The target is the heme-degrading monooxygenase IsdG from Bacillales.

Target sequence: MIVVQNKFQTKKGFGEKMGAAFTKNDLETFKGFIRVEVLLTQGVEETDELSVNMYWEDKESFETWRNSDSFKKSHARPAEGSSEAKTESPIISNKISIFDVVAVKEGAVTK

Starting minibinder sequence: QIPFDAANIERLQRALDSPGFDAFAHRLFAAWLRRSEAGEAGESDADDRLLARVLSILQQYSFRQEEERRRQ

This is the structural model for those sequences.
Amino acid sequence: MIVVQNKFQTKKGFGEKMGAAFTKNDLETFKGFIRVEVLLTQGVEETDELSVNMYWEDKESFETWRNSDSFKKSHARPAEGSSEAKTESPIISNKISIFDVVAVKEGAVTK
Amino acid sequence: QIPFDAANIERLQRALDSPGFDAFAHRLFAAWLRRSEAGEAGESDADDRLLARVLSILQQYSFRQEEERRRQ
């Protein structure tokens, strides 16, 4: 079992709005998908920190989903980014981490 | 400024391997934010599904950037 984490830094308030969308997908139709959880870090003052944790049975199951909507040969061309567009965007940055789940303990209030 | 709609989300997906992806993605998120603040992107399930598509595309892009970084 692995966890694929995408950790976002966003403008204050965007994390909750964004979090509602992360569960509005068809991930449950993919073999090996276990769950997704969206975590908002407490105590962050100037921004929001949002962690999107996807749980997959194995790396192969995750990669099947990752490649399902990928375009291998897009019509890519050099394009200049706009710093003005980034300033208006609610997303500041994100970071990917992949974890092996090495241990789990269940609580008595598991639903 | 660009509208937050399915046509522009498809354009984002086609730009996945393009140098302009990051700027275009931020334009779409800015468009979503403007709709949300104006009350047009209400609590509808359809708007959330469009945002989920953009987030999925961004995650795929992020994985490609991380793979490239690790090779350098």

All structures and effects on binding here are computed predictions, presumably reasonable guesses but not measurements.

## Round 1: Q59N+R64W

Should Q59N+R64W be considered a gain-of-binding variant? No, its predicted effect is neutral, and the starting design remains the parent, the best design so far. In binder helix 3, the shorter N59 still rests against target F22 and adds a hydrogen bond to target N6. At position 64, arginine's hydrogen bond to target S70 gives way to tryptophan packing against target F71. These changes may offset one another, or each may matter little.

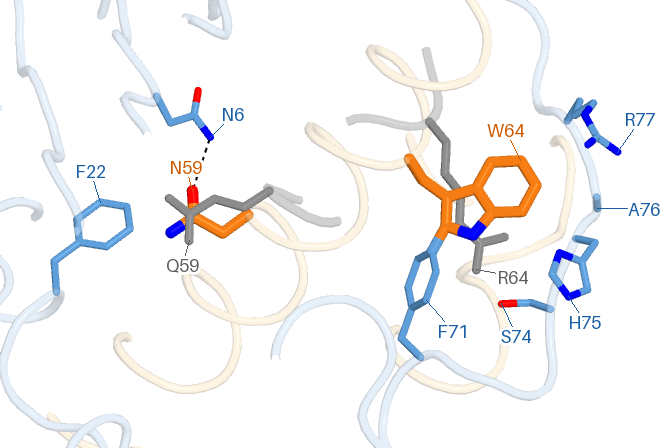
Q59N+R64W near target residues including N6, F22 and F71, with old side chains gray, new ones orange and target residues blue. Dashes in these pictures mark polar contacts in a single prediction; the text goes by what most predictions agree on, which may be fewer bonds.

## Round 2: D45F

Is D45F affinity-enhancing, affinity-reducing or affinity-neutral? It is predicted to be affinity-neutral and is not kept. Binder D45, in helix 3, forms a salt bridge with target K24, which phenylalanine only grazes. That charge pair seems dispensable, as is common when water competes for both partners.

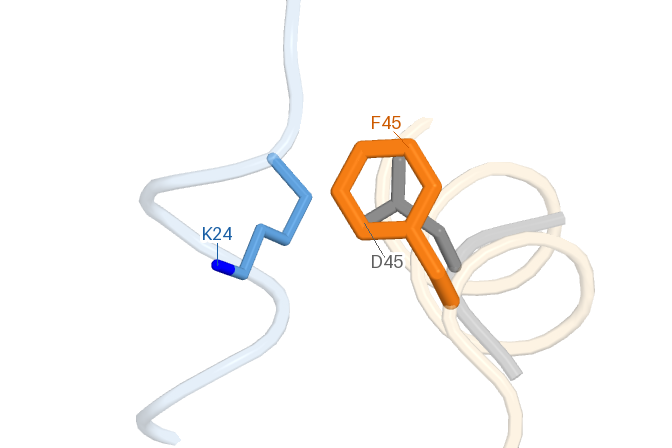
D45F beside target K24.

## Round 3: S44D

True or false: would S44D boost the binder's affinity? False; predicted affinity stays level, and the parent stands. Neither serine nor aspartate makes a lasting target contact from this binder loop, so the added charge has no obvious partner.

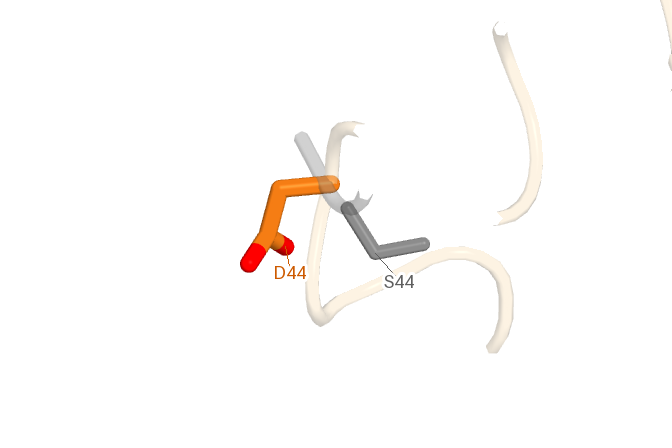
S44D, with no target residue close enough to be drawn.

## Round 4: L58Y

Is L58Y an improvement or a regression over the parent? It is a large improvement in predicted binding and becomes the new parent. Both leucine and tyrosine reach from binder helix 3 to target F8, but the broader aromatic ring probably fits that phenylalanine better. Nearby, binder F63 gains target M54 and W65 while losing I98. The same shift accompanies the neutral D45F, so it is unlikely to explain the gain.

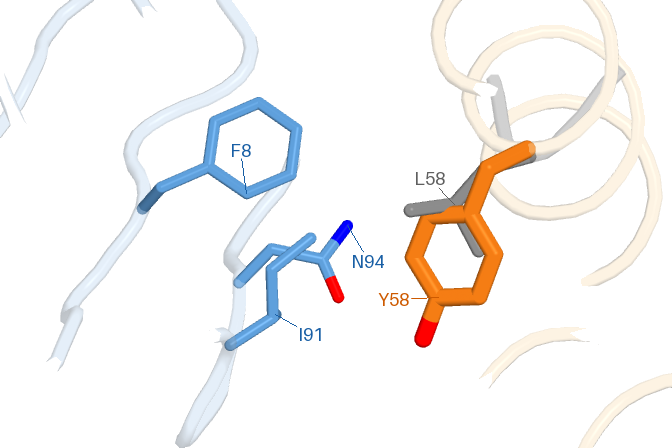
L58Y among target F8, I91 and N94.

## Round 5: S56D

Is the binder worse than the parent after S56D? No, it is predicted to bind better, and S56D is carried forward with L58Y. In binder helix 3, serine only brushes target W65, whereas aspartate lies against target N25 and hydrogen-bonds to it. A carboxylate is a good hydrogen-bond acceptor, and this contact apparently outweighs the like charge of nearby target D26.

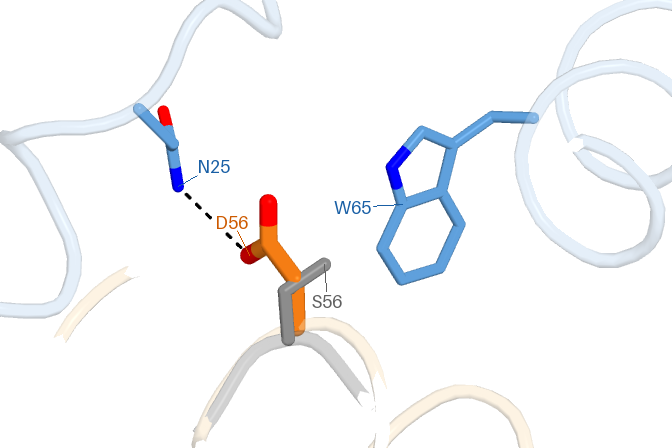
S56D with target N25 and W65.

## Round 6: F24Y

Should F24Y count as a gain-of-binding variant? No, modelled binding is about the same, so the parent stays. Binder F24, in helix 2, rests on target P78, while tyrosine finds no consistent partner. This ring-to-proline contact appears to contribute little.

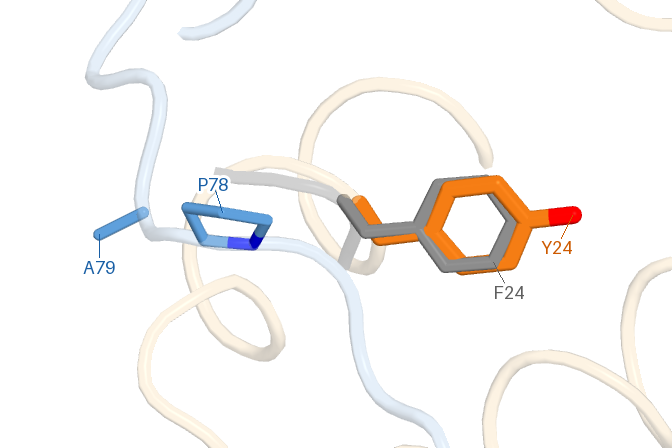
F24Y near target P78 and A79.

## Round 7: F29L

Does F29L enhance affinity, reduce it or leave it level? It leaves predicted affinity level and is not adopted. From binder helix 2, leucine keeps phenylalanine's contacts with target P90 and I91 but no longer reaches M18. A smaller hydrophobic side chain seems sufficient for this nonpolar stretch of target loop.

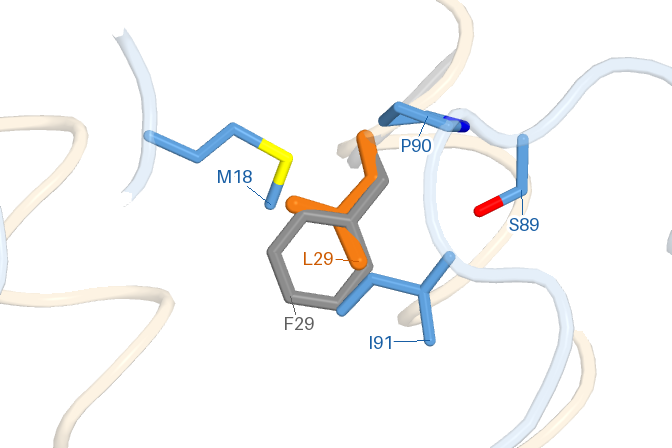
F29L among target M18, S89, P90 and I91.

## Round 8: R64Y

Is it true that R64Y would raise affinity? No, predicted affinity goes down, and arginine stays. In this parent, R64 on binder helix 3 lies against target R66 and hydrogen-bonds to target N67 and S70. Tyrosine keeps the first two partners, adds a bond to the target R66 backbone and touches target F71, but loses S70. The salt bridge from binder R53 to target D69 also disappears. The lost polar contacts may matter more than the new ones.

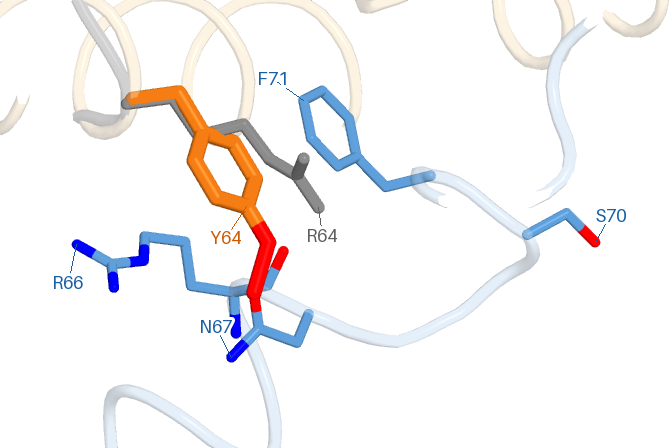
R64Y with target R66, N67, S70 and F71.

## Round 9: R34K

Does R34K improve on the parent or fall behind it? Neither; its predicted binding is on par, and it is set aside. Binder R34, in helix 2, forms a salt bridge with target E88. Lysine keeps the positive charge but scarcely reaches the glutamate, suggesting that the interface depends little on this pair.

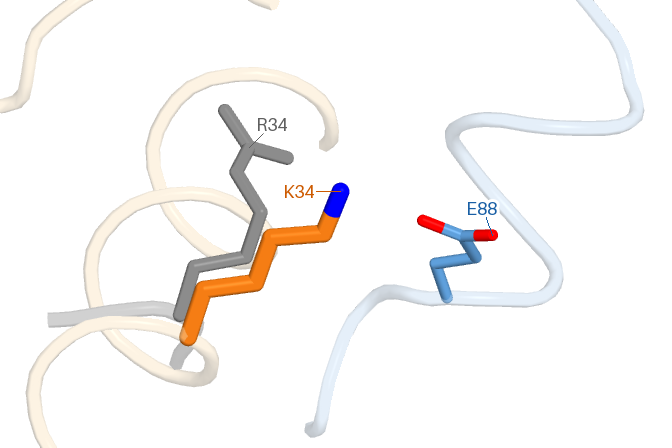
R34K beside target E88.

## Round 10: Q59T+E67L

Does Q59T+E67L make a worse binder than the parent? Yes, it is expected to bind worse, and neither helix 3 mutation is kept. Threonine gives up glutamine's packing against target F22 for a hydrogen bond to target N6 and contact with target W65. Leucine removes binder E67's salt bridge to target R66, along with its unfavorable closeness to target E63. Either lost contact could contribute, as could the missing bridge from binder R53 to target D69, but the paired mutations cannot be judged separately.

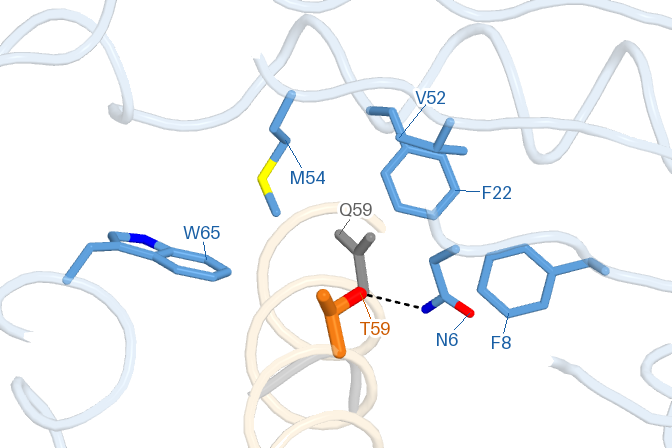
Q59T among target residues including N6, F22 and W65.

## Round 11: Q13E+R64F

Is Q13E+R64F a gain-of-binding variant? No, it loses predicted binding, and the parent stands. Binder Q13, in helix 1, hydrogen-bonds to the backbone of target D69, whereas glutamate bonds to target S70 instead. Binder F64 touches target F71 and A76 but cannot make arginine's side-chain hydrogen bonds to target N67 and S70. Both mutations disturb polar contacts in the same region, and either or both could be responsible.

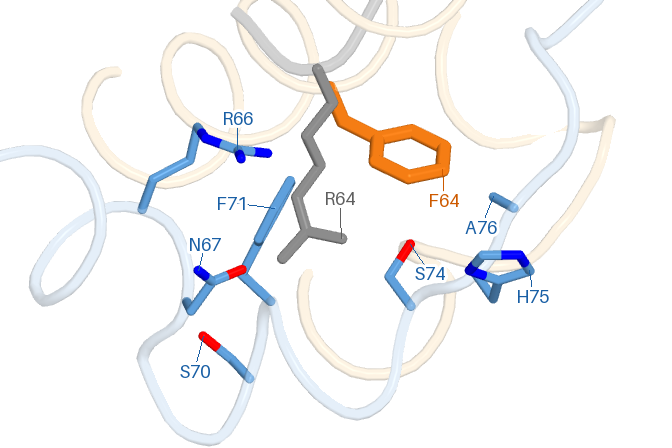
R64F with target residues including N67, S70, F71 and A76.

## Round 12: Q13Y

Is Q13Y best classed as affinity-enhancing, affinity-reducing or affinity-neutral? It is predicted to be strongly affinity-reducing and is dropped. Tyrosine retains glutamine's packing and backbone hydrogen bond at target D69 and adds contact with target F71. Some packing is lost elsewhere, including binder L55 against target A21, but those losses also occur in neutral variants. The contacts do not explain so large a fall.

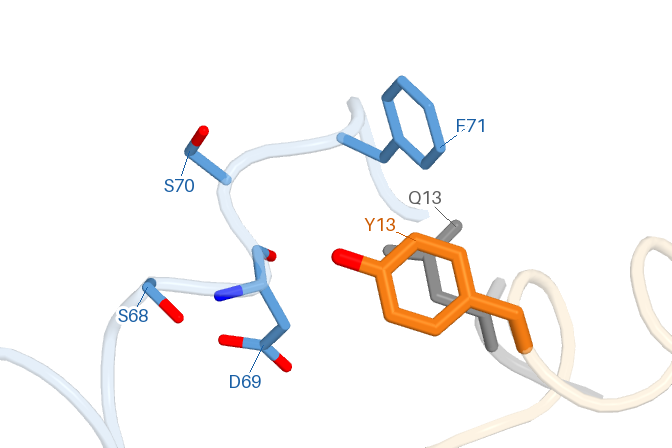
Q13Y beside target S68, D69, S70 and F71.

## Round 13: Q60M

True or false: would Q60M strengthen binding? False; computed affinity goes down, so glutamine stays. From binder helix 3, Q60 hydrogen-bonds to target S68, D69 and the backbone of W65. Methionine lies against target W65 and F71 but has no amide to sustain that network. Its loss plausibly carries a cost that the new contacts in this variant do not repay.

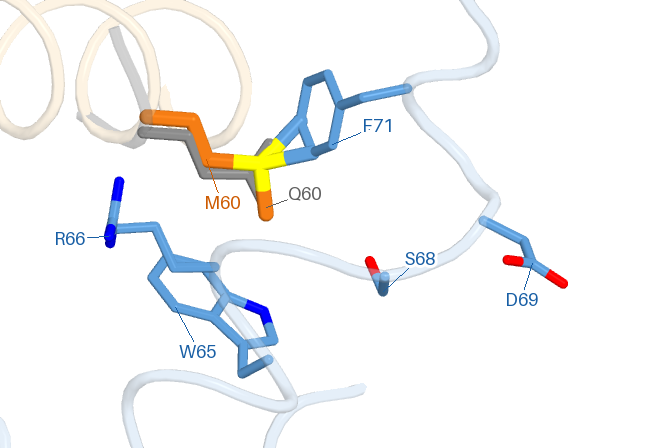
Q60M among target W65, R66, S68, D69 and F71.

## Round 14: F24L

In terms of binding, is F24L an improvement or a regression? Neither; it is modelled on par with the parent and is not retained. Leucine gives up the ring's contact with target P78 and only skims target A79. As with F24Y, binder position 24 appears tolerant of losing that contact.

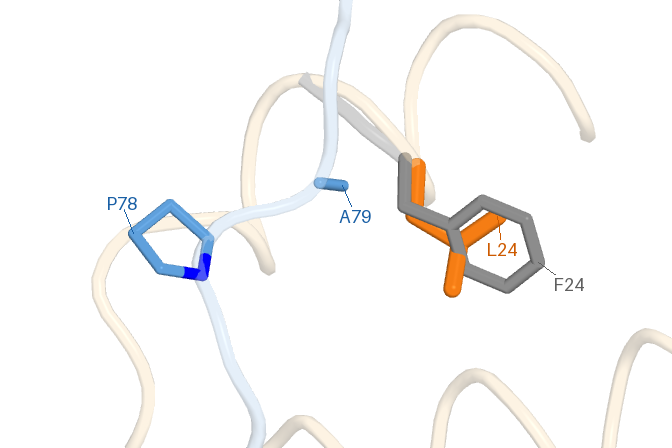
F24L near target P78 and A79.

## Round 15: L33A+Q60M

Is the binder worse after L33A+Q60M? No, it is predicted to bind about the same, and the parent is unchanged. In binder helix 2, alanine keeps leucine's contacts with target F14 and P90. Binder M60 again lacks glutamine's hydrogen bonds, though here it stays against target R66. Binder Q13 also gains a bond to the target S70 backbone, and binder R27 a salt bridge to target E80. These may compensate, but why the pair fares better than Q60M alone is uncertain.

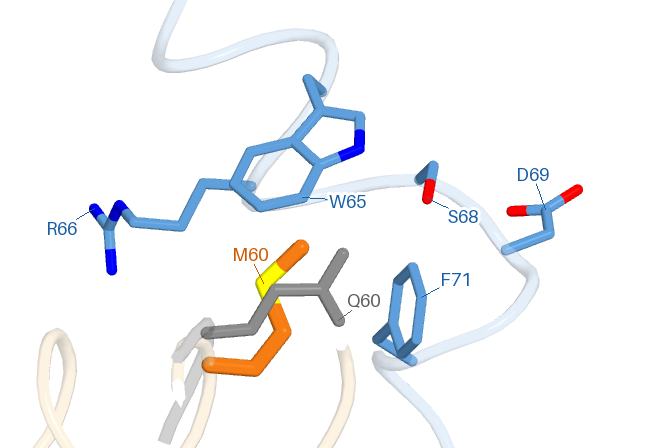
Q60M in the double mutant, with target W65, R66, S68, D69 and F71.

## Round 16: S36V+D48M

Should S36V+D48M be considered a gain-of-binding variant? Yes, it gains predicted binding, and both mutations join the parent. In binder helix 2, valine settles against target F14, which serine hardly reaches. In helix 3, methionine extends aspartate's contact with target K24 to A20 and A21 as well. Binder E43 also gains a salt bridge to target K17. Better nonpolar coverage of this target helix is a likely reason, though neither mutation can be credited alone.

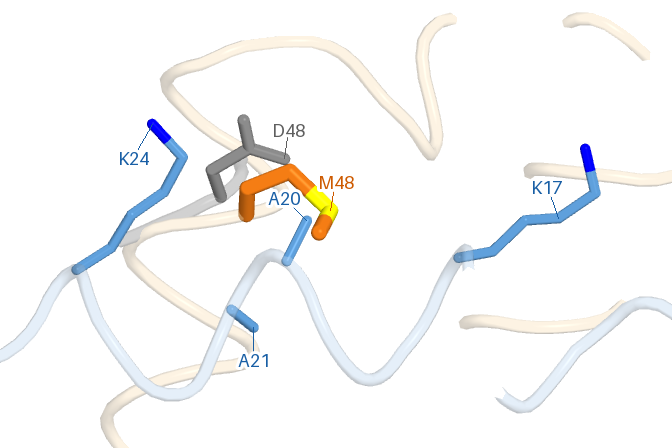
D48M with target K17, A20, A21 and K24.

## Round 17: L16F+E67A

Is L16F+E67A enhancing, reducing or neutral for affinity? The prediction is neutral, and the pair is not carried forward. In a binder loop, L16 touches target D69 and S70, while phenylalanine touches only S70. Alanine at binder position 67 removes both the salt bridge to target R66 and the like-charge encounter with target E63, effects that may roughly cancel.

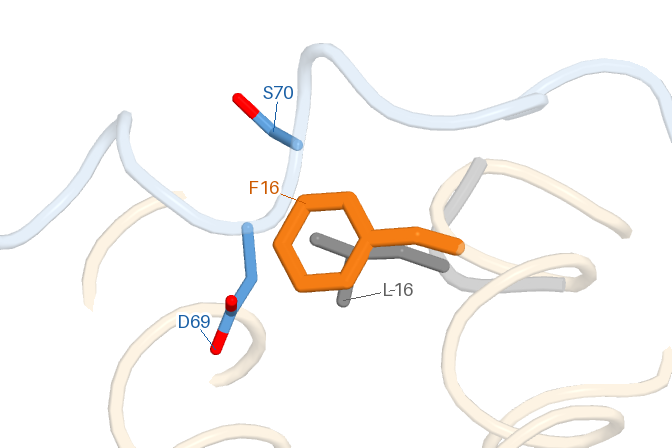
L16F beside target D69 and S70.

## Round 18: L33A

True or false: would L33A alone boost affinity? False; predicted affinity stays level, and leucine remains. Alanine still meets target F14 and P90, while binder E37 gains contact with target F14 and binder V36 with target K17. These neighbors may make up for the smaller side chain.

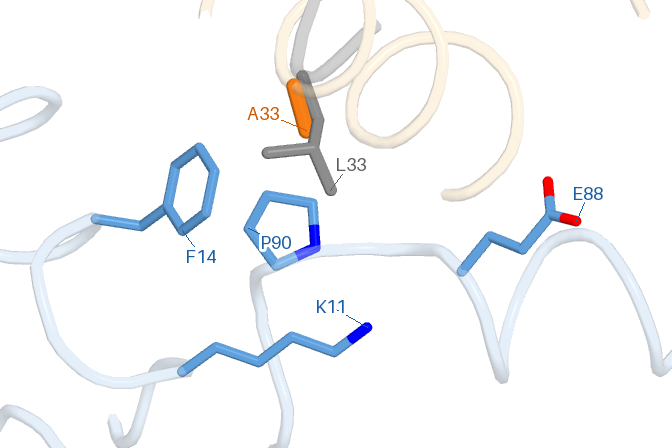
L33A among target K11, F14, E88 and P90.

## The resulting design

The best design overall carries S36V+D48M+S56D+L58Y. It is predicted to bind far better than the start, with a confidently modelled interface.

Final sequence: QIPFDAANIERLQRALDSPGFDAFAHRLFAAWLRRVEAGEAGESDADMRLLARVLDIYQQYSFRQEEERRRQ

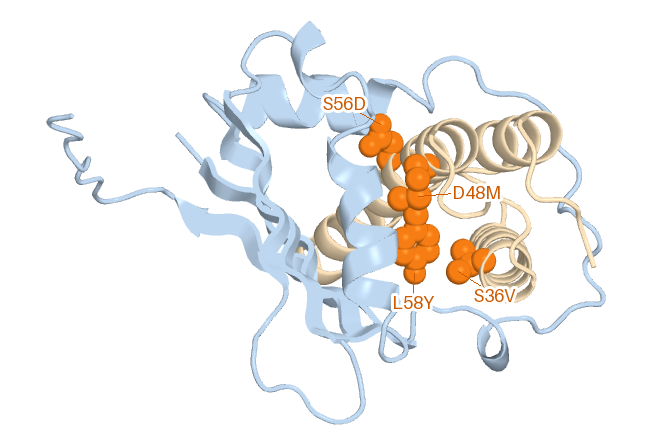
The whole final complex, with the target pale blue, the binder pale orange and side chains that differ from the start as orange spheres.

## What does IsdG want from a binder?

The predictions favor hydrophobic packing from binder helices 2 and 3, supported by well-placed polar groups. The clearest preference is tyrosine at binder position 58 against target F8. Aspartate at 56 suits target N25, and valine at 36 with methionine at 48 is favored as a pair along target F14, A20 and A21. Binder H26, W32, L55 and F63 also sit in the modelled interface, though no mutation tests them.

Around target residues 65 to 70, the predictions favor keeping binder Q13, Q60 and R64, all flexible hydrogen-bonding side chains. They argue most strongly against Q13Y, and also against R64Y, Q60M alone, Q13E+R64F and Q59T+E67L. Trading polar contacts for bulkier or more hydrophobic groups here is at best neutral, as in Q59N+R64W and L33A+Q60M.

Binder positions 24, 29, 33, 34, 44 and 45 tolerate the substitutions tried without predicted benefit. Smaller nonpolar side chains appear sufficient at 29 and 33, and the salt bridges from 34 and 45 appear optional.